The target is a nucleotidyltransferase.

Target sequence: MHPQTLVRDHTVYACVIGSRAFGLATEGSDTDRRGVFLAPTALFWRFDKPPTHVEGPAAEQFSWELERFCELALRANPTVLECLHSPLVEYADDTGRELLALREAFLSRRVHETFTGYARGQRRKLEAGFRTRGAPRWKHAMHLLRLLTSVRDLLRTGRLTLDVGDRREPLLAVRRGEVPWHEVESWMTRLEREAEQAARRSPLPELPDRRRVEDFLLRARRASALRPGPCDEAVGGAATGRGPGER

Starting minibinder sequence: MEDLSKYSDAKVEKMLKYAKKNYEEAIEGLEEYLRSGLNDPLEIKQHKDHVEENYQEYMHVLAEYRRRQ

Modelled complex:
């Protein structure tokens, strides 16, 4: 099966992330689309396994297969967890809705390590760019502050909220370069310390609910295995001769 | 790519030092991510793109430095 067919026909969840999901979009902001597809179970029983992810078809579009997505979320991957908590849902079928109902089962104190590790990597990239340009990429500095704020608040409250709300204007001031780099740097350092403090008393569990997620994946695979085969066979008579009760 | 011919020899030498450091740090960042075990293919792609961008910048500055030797 062609990878683009998996995204076209087997997507169970699709959302928008990035500036639009954070409430930080400006004129000309990209639309960063993310999806989750459920590869037909029978494809895993063939010699050529389905892909774990698909890029496109749009330039800013990326999709994971459901199992890979769940594995990444259980490991507290920041990007994947943000997808689960996006306020901008473009599509969800019954499986996608069940996945969203589980979104809090993925959350654990592991988010401290993974989000701050991701933030440190992004900070090094900013500092490297500042070294050569004499100015940081201010959009990226803003998103790094947003990320650090998100993880601190997630550790404090147990809830991951992407929309920055009342923090929009202070963050946009950073995007416009109106906040000196020294102040942005101090702000990042303060947020890291606050996240560390929040992690010690966080309401989040030590580990995600791996069993509950695995049970969901098993149900999804079983349901997919019971569906009729892909339409890439010429089964026109089957499609036209099958009444509603065959579904 | 920026035209480097307008810069002094001292400026180009400083730019070379920074470009080399940035490239080395980009590689270290990718390696650190791979050791984390998170292994999101989207993040791996982004890290590899970052390494490639810094490699191209380093080679660009290095070529100008060597031209002046």
């Amino acid at each position: 099966m062609h990878p683009q067919t998996l995204v076209r026909d087997h997507t169970v969840y699709a959302c928008v992330i990035g500036s639009r999901a954070f409430g930080l979009a400006t004129e000309g902001s990209d639309t960063d689309r993310r999806g989750v597809f459920l590869a037909p179970t029978a494809l895993f029983w063939r010699f050529d396994k389905p892909p774990t992810h698909v890029e496109g078809p749009a330039a800013e579009q990326f999709s994971w297969e459901l199992e890979r997505f769940c594995e990444l979320a259980l490991r507290a991957n920041p990007t994947v967890l943000e997808c689960l908590h996006s306020p901008l849902v473009e599509y969800a079928d019954d499986t996608g809705r069940e996945l969203l109902a589980l979104r809090e089962a993925f959350l654990s104190r592991r988010v401290h390590e993974t989000f701050t590790g991701y933030a440190r990597g992004q900070r090094r990239k900013l500092e490297a760019g500042f070294r050569t340009r004499g100015a940081p990429r201010w959009k990226h500095a803003m998103h790094l502050l947003r990320l650090l704020t998100s993880v601190r608040d997630l550790l404090r409250t147990g809830r991951l909220t992407l929309d920055v709300g009342d923090r929009r204007e202070p963050l946009l001031a950073v995007r416009r370069g109106e906040v000196p780099w020294h102040e942005v740097e101090s702000w990042m350092t303060r947020l890291e310390r606050e996240a560390e403090q929040a992690a010690r008393r966080s309401p989040l569990p030590e580990l995600p609910d791996r069993r509950r997620v695995e049970d969901f994946l098993l149900r999804a695979r079983r349901a997919s295995a019971l569906r009729p085969g892909p339409c890439d066979e010429a089964v026109g008579g089957a499609a036209t001769g099958r009444g509603p009760g065959e579904r | 790519m920026e035209d480097l011919s307008k810069y002094s020899d001292a400026k180009v030498e400083k730019m070379l030092k920074y470009a080399k450091k940035n490239y080395e740090e980009a590689i270290e960042g990718l390696e650190e991510y791979l050791r984390s075990g998170l292994n999101d293919p989207l993040e791996i792609k982004q890290h590899k793109d970052h390494v490639e961008e810094n490699y191209q910048e380093y080679m660009h500055v290095l070529a100008e430095y060597r031209r002046r030797q």

All structures and binding outcomes here are computed predictions, not laboratory measurements.

## Mutant 1

Q: Do the binder replacements E32→W, L38→E, D40→I and K45→H make association with the target less stable?

A: Yes, predicted association becomes less stable. The replacements span helix 1 (position 32), the connecting loop (38 and 40) and helix 2 (45). Neither version docks reliably, so contacts cannot explain the difference. The starting sequence remains the working design.

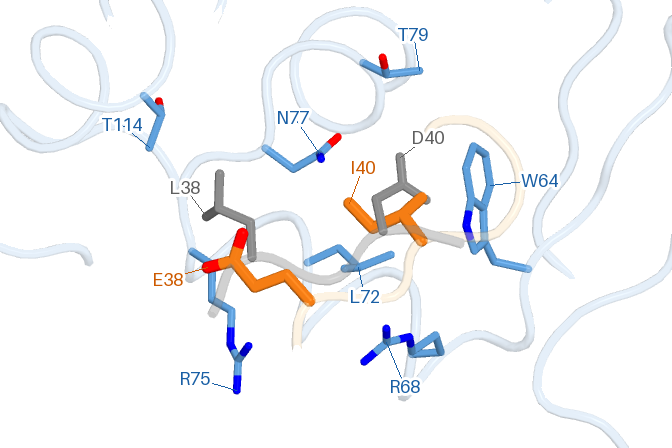
D40→I and L38→E near target W64, R68 and N77, with old side chains gray, new ones orange and target residues blue. In every panel, a dashed line is a polar contact in that particular model; the text goes by what most predictions agree on, which may be fewer bonds.

## Mutant 2

Q: What happens to binding when the binder carries A19→H?

A: Predicted binding improves. The binder now settles into a credible position, with H19 in helix 1 resting against target T132. Histidine's ring may reach a surface that alanine's methyl group cannot. H19 joins the working design.

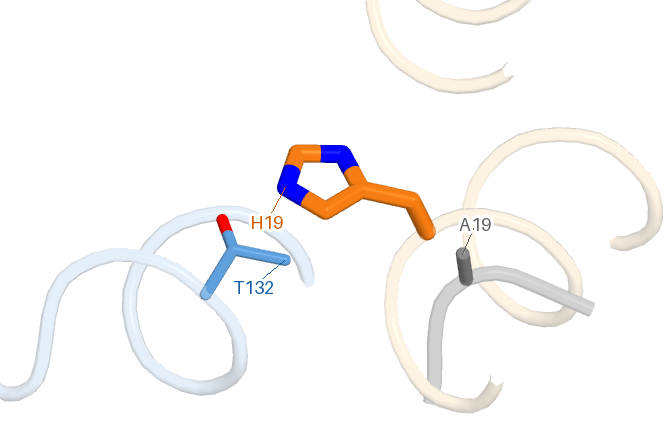
A19→H beside target T132.

## Mutant 3

Q: How do N22→L, E25→Y, L42→F and E57→A affect binding strength?

A: Modelled strength falls sharply, and the docking becomes uncertain. In the working design, N22 hydrogen-bonds to target A128 and R131, while E25 and E57 form salt bridges with target R131 and R133. Binder L42 sits against target R34, F62 and W64. Removing so many polar partners is a plausible cause, but no single replacement can be blamed. None is kept.

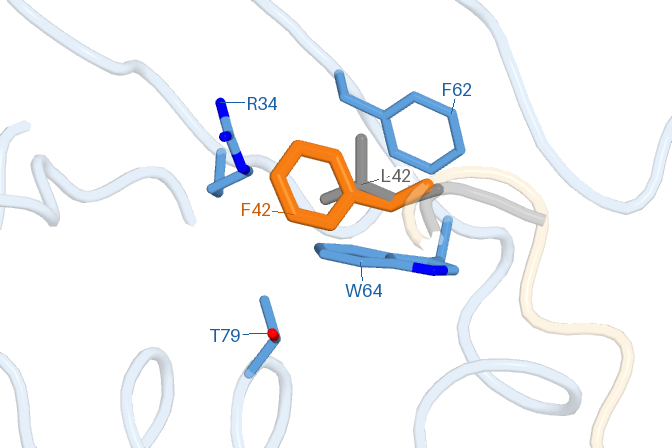
L42→F, overlaid on the earlier design's pose, near target R34, F62 and W64.

## Mutant 4

Q: If we introduce E32→L, does binding go down?

A: No, predicted binding holds about steady. This helix 1 position trades a salt bridge with target R124 for a glancing touch, and binder D40 stops packing against target N77. The bridge seems dispensable, but with no gain the working design retains E32.

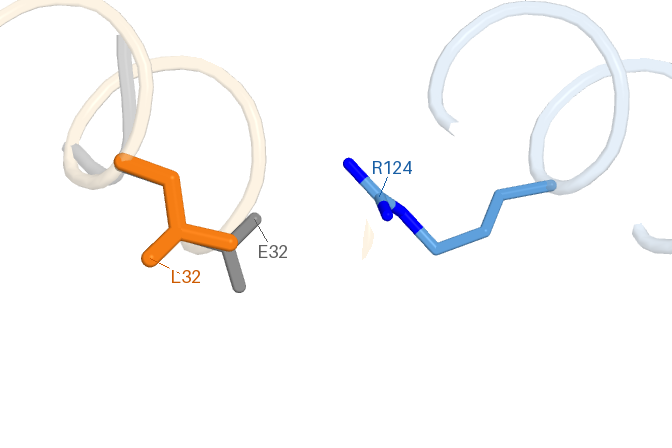
E32→L beside target R124.

## Mutant 5

Q: Does D40→N give better affinity than the working design has?

A: Yes, predicted affinity is better. Both loop residues hydrogen-bond to target W64 and N77 and touch target L72, though binder E43 now gains a hydrogen bond to N77. With the direct contacts unchanged, one inference is that a neutral amide suits this partly hydrophobic spot better than a charge, which is costly to strip of water. N40 is kept.

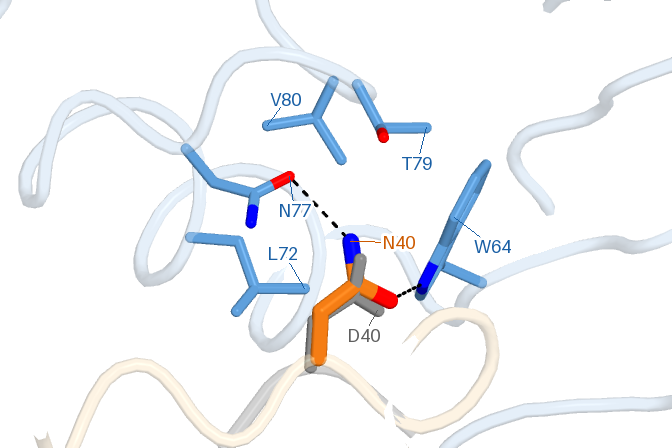
D40→N among target W64, L72 and N77.

## Mutant 6

Q: Does H50→Y make the association less stable?

A: No, the modelled association becomes more stable. The old and new rings in helix 2 both lie against target K125. Tyrosine may offer a broader surface to the hydrocarbon part of that lysine. Y50 carries forward.

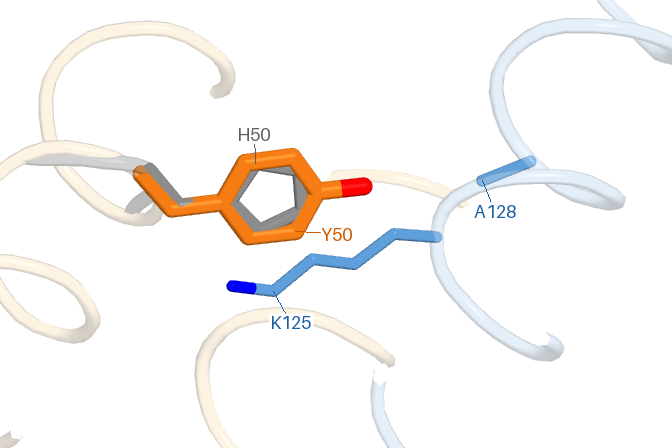
H50→Y near target K125 and A128.

## Mutant 7

Q: What happens to binding with K21→Q, E32→R and N39→L?

A: Predicted binding deteriorates badly, leaving no trustworthy model of the complex. Beforehand, binder K21 touches the similarly charged target R131, E32 pairs with target R124, and the backbone of N39 hydrogen-bonds to target R68. With no new contacts to compare, the cause is unresolved, and the working design is unchanged.

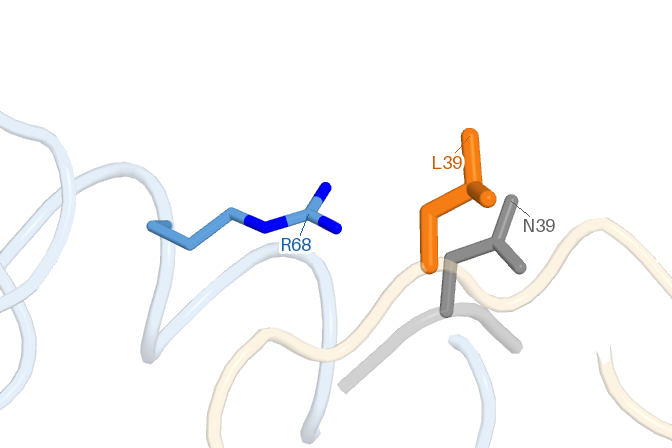
N39→L, overlaid on the earlier design's pose, beside target R68.

## Mutant 8

Q: What is the impact of E32→R, L38→F, N39→L and P41→E on binding strength?

A: Computed strength increases. Where loop residue L38 only grazes the target, F38 nestles against target P78, T114, G117 and Y118, and its backbone hydrogen-bonds to N77. Binder L39 exchanges the backbone bond to target R68 for contact with Y118. In helix 2, P41 leans on target H53, F62 and W64, whereas E41 keeps H53, hydrogen-bonds to W64 and forms a salt bridge with R68.

Elsewhere, binder E43 gains contact with target Y118, and binder H47 with target K125. There are apparent costs: R32 puts a positive charge against target R124 in place of a salt bridge, and binder N40 and L42 give up some contacts. Since R32 and L39 also occur in mutant 7, the new aromatic packing and charge pairing are plausible contributors, but neither is isolated. All four replacements are kept.

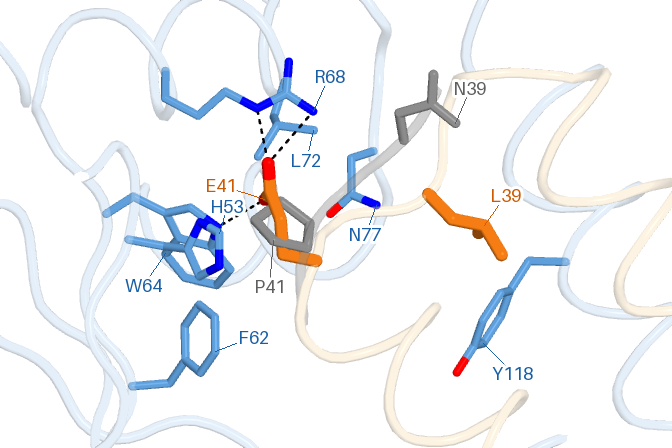
P41→E and N39→L near target H53, W64, R68 and Y118.

## Mutant 9

Q: If we introduce Y18→F, K21→R and E41→Y, does binding go down?

A: Yes, predicted binding drops steeply, and the binder cannot be placed reliably. In the working design, Y18 and K21 touch target R131, while E41 bonds to target W64 and R68. Tyrosine cannot reproduce the R68 salt bridge, which may matter, although the other replacements could contribute. All three are dropped.

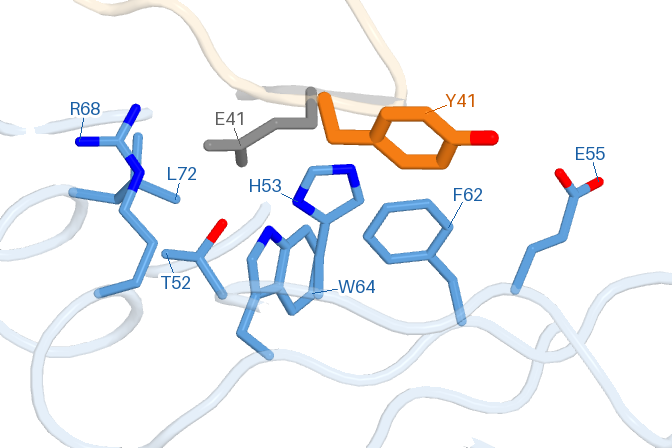
E41→Y, overlaid on the earlier design's pose, near target H53, W64 and R68.

## Mutant 10

Q: Does N40→D give better affinity than the working design has?

A: No, predicted affinity is far poorer. D40 still touches target L72 and hydrogen-bonds to N77, but no longer packs against W64 or N77. Binder F38 loses its hold on target N77 and P78. New contacts with target R75, R68 and T52 apparently fail to compensate, suggesting that the charge unsettles the loop's fit. N40 stays.

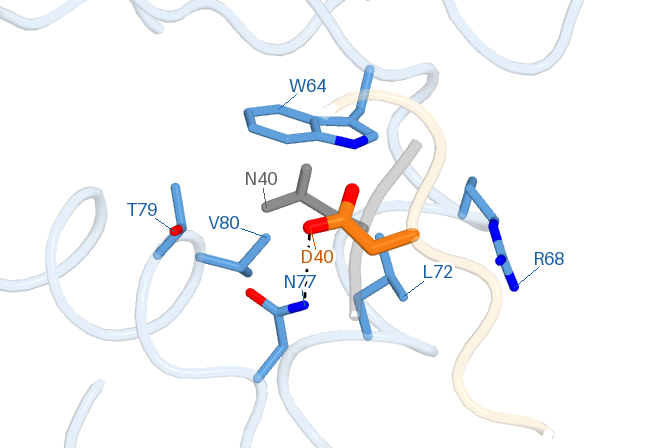
N40→D among target W64, L72 and N77.

## Mutant 11

Q: Do R32→Q, E41→R and Y50→E make the association less stable?

A: Yes, the computed association is much less stable, with no dependable docking. The original residues contact target R124, R68 and K125, respectively. Reversing the charge at binder position 41 could repel R68, and losing the ring at 50 could weaken packing, but the effects cannot be separated. The mutant is set aside.

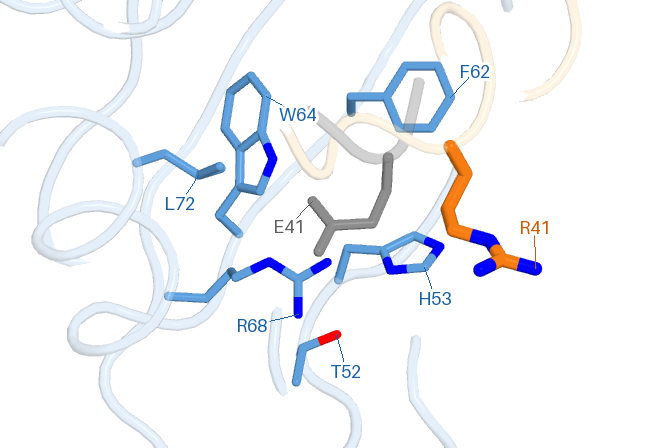
E41→R near target H53, W64 and R68.

## Mutant 12

Q: What happens to binding when the binder carries Y18→L, K21→Q and V51→I?

A: Binding is expected to improve. In helix 1, L18 and Q21 rest against target R131 as their predecessors do, but glutamine removes a positive charge from beside that arginine. Position 51 in helix 2 has no consistent target contact with either residue. Reduced repulsion is a reasonable guess, though the gain belongs to the trio, and all three enter the working design.

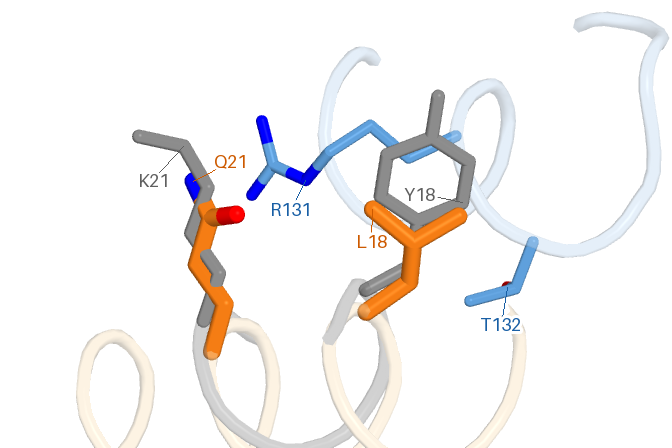
Y18→L and K21→Q beside target R131 and T132.

## Mutant 13

Q: How does Y50→D affect binding strength?

A: Predicted strength decreases greatly. Aspartate swaps the ring's packing against target K125 for a salt bridge, and binder Y33 gains a hydrogen bond to the backbone of target Y118. Covering this lysine seems more valuable than pairing with its charge, perhaps because water competes for exposed charges. Y50 stays.

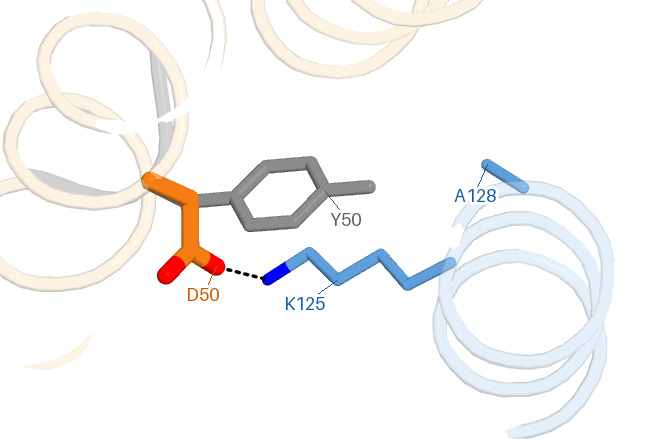
Y50→D near target K125 and A128.

## Mutant 14

Q: If we introduce E43→D, does binding go down?

A: Yes, modelled binding drops. From helix 2, E43 hydrogen-bonds to target N77 and T79. The shorter D43 bonds to N77 and Y118 instead, while binder H47 loses target K125 and binder N22 loses its bond to target T132. As the charge is the same, reach probably matters. E43 is retained.

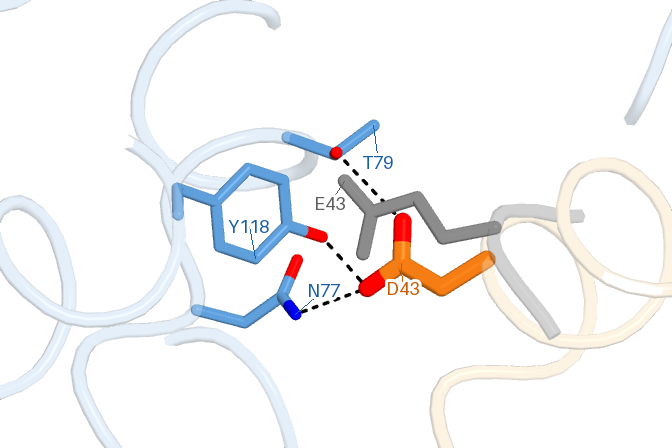
E43→D among target N77, T79 and Y118.

## Mutant 15

Q: Does L42→K give better affinity than the working design has?

A: No, predicted affinity is about equal. Lysine preserves this helix 2 position's contact with target F62 and also touches the positively charged target R34. Added packing and repulsion may cancel out. The working design keeps L42.

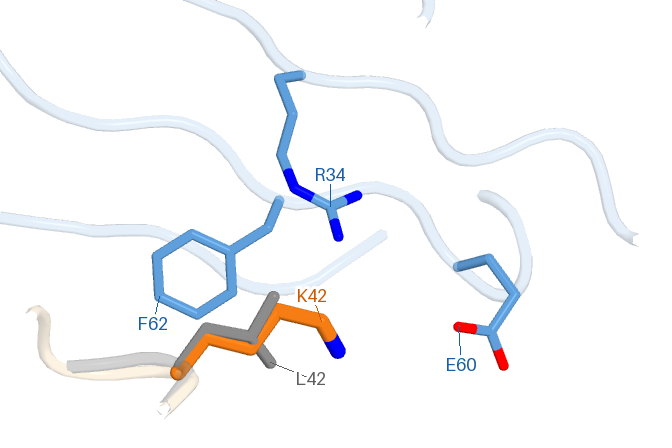
L42→K near target R34, E60 and F62.

## Mutant 16

Q: Does N22→D make the association less stable?

A: Yes, predicted association becomes far less stable. In helix 1, D22 forms a salt bridge with target R131 and keeps a hydrogen bond to T132, but loses the one to the backbone of A128. Binder L18 and Q21 also come away from R131, and binder G37 loses its backbone bond to target R75. Asparagine can donate a hydrogen bond to a backbone carbonyl and charged aspartate cannot, which may explain the loss. N22 stays.

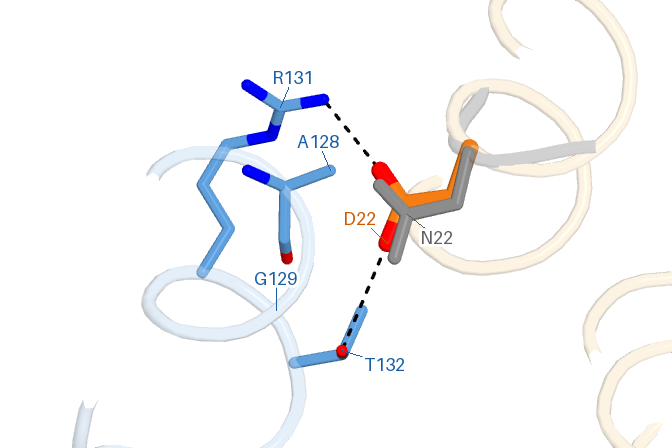
N22→D among target A128, R131 and T132.

## Mutant 17

Q: What happens to binding with K45→R?

A: Predicted binding stays roughly level. Either residue in helix 2 forms a salt bridge with target E55, although arginine lacks lysine's additional packing there. The shared positive charge appears sufficient, and K45 remains.

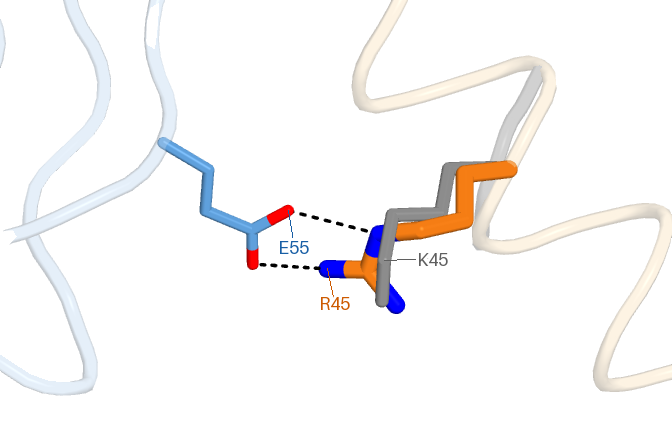
K45→R beside target E55.

## Mutant 18

Q: What is the impact of N40→D on binding strength, now that the working design includes L18, Q21 and I51?

A: Computed strength decreases. Aspartate again gives up packing against target W64 and N77, and binder F38 loses contact with target N77, P78 and Y118. Contacts appear with target R75, R68 and R34, but seemingly do not make up for this. The penalty is smaller than in mutant 10, yet points to the same preference for a neutral amide. N40 is retained.

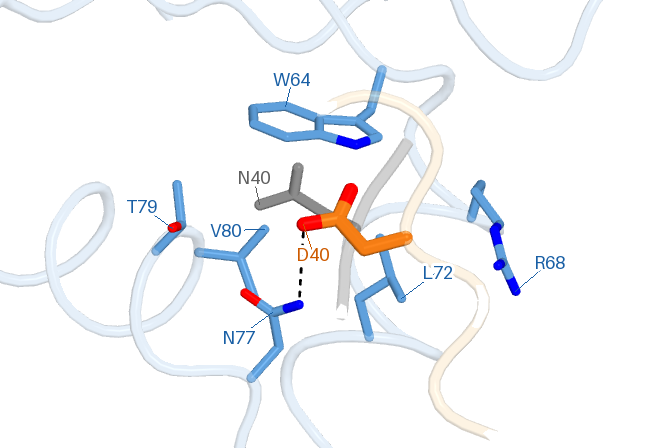
N40→D near target W64, R68, L72 and N77.

## What this target wants

The best design overall is mutant 12, which is predicted to bind far better than the start. It carries Y18→L, A19→H, K21→Q, E32→R, L38→F, N39→L, D40→N, P41→E, H50→Y and V51→I.

Final sequence: MEDLSKYSDAKVEKMLKLHKQNYEEAIEGLERYLRSGFLNELEIKQHKDYIEENYQEYMHVLAEYRRRQ

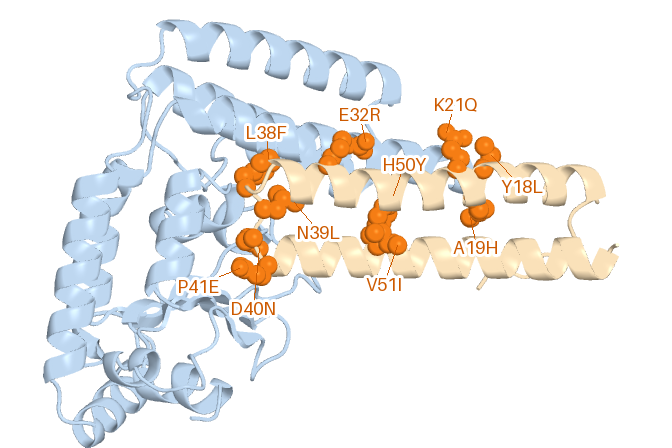
The final complex, with the target pale blue, the binder pale orange and side chains that differ from the start as orange spheres.

On binder helix 1, the predictions favor histidine at 19 against target T132 and asparagine at 22, bonding to target A128, R131 and T132. Binder L18, neutral Q21 and acidic E25 surround R131, though none is tested alone.

In the loop, they favor asparagine at 40 against target W64, L72 and N77. As part of a group, they also favor an aromatic residue at 38 and leucine at 39 against target Y118, followed by glutamate at 41 in helix 2 to pair with target R68. Further along that helix, the preferred residues are glutamate at 43, long enough to reach target N77 and T79, and tyrosine at 50, which joins binder H47 against target K125.

Other binder positions look more forgiving: 32 accepts leucine for glutamate, 42 accepts lysine for leucine, and 45 pairs with target E55 as either lysine or arginine. The predictions argue against aspartate at 22, 40, 43 or 50, and suggest caution in replacing E41. A new salt bridge appears to be a poor trade here when it costs a backbone hydrogen bond or a well-placed ring.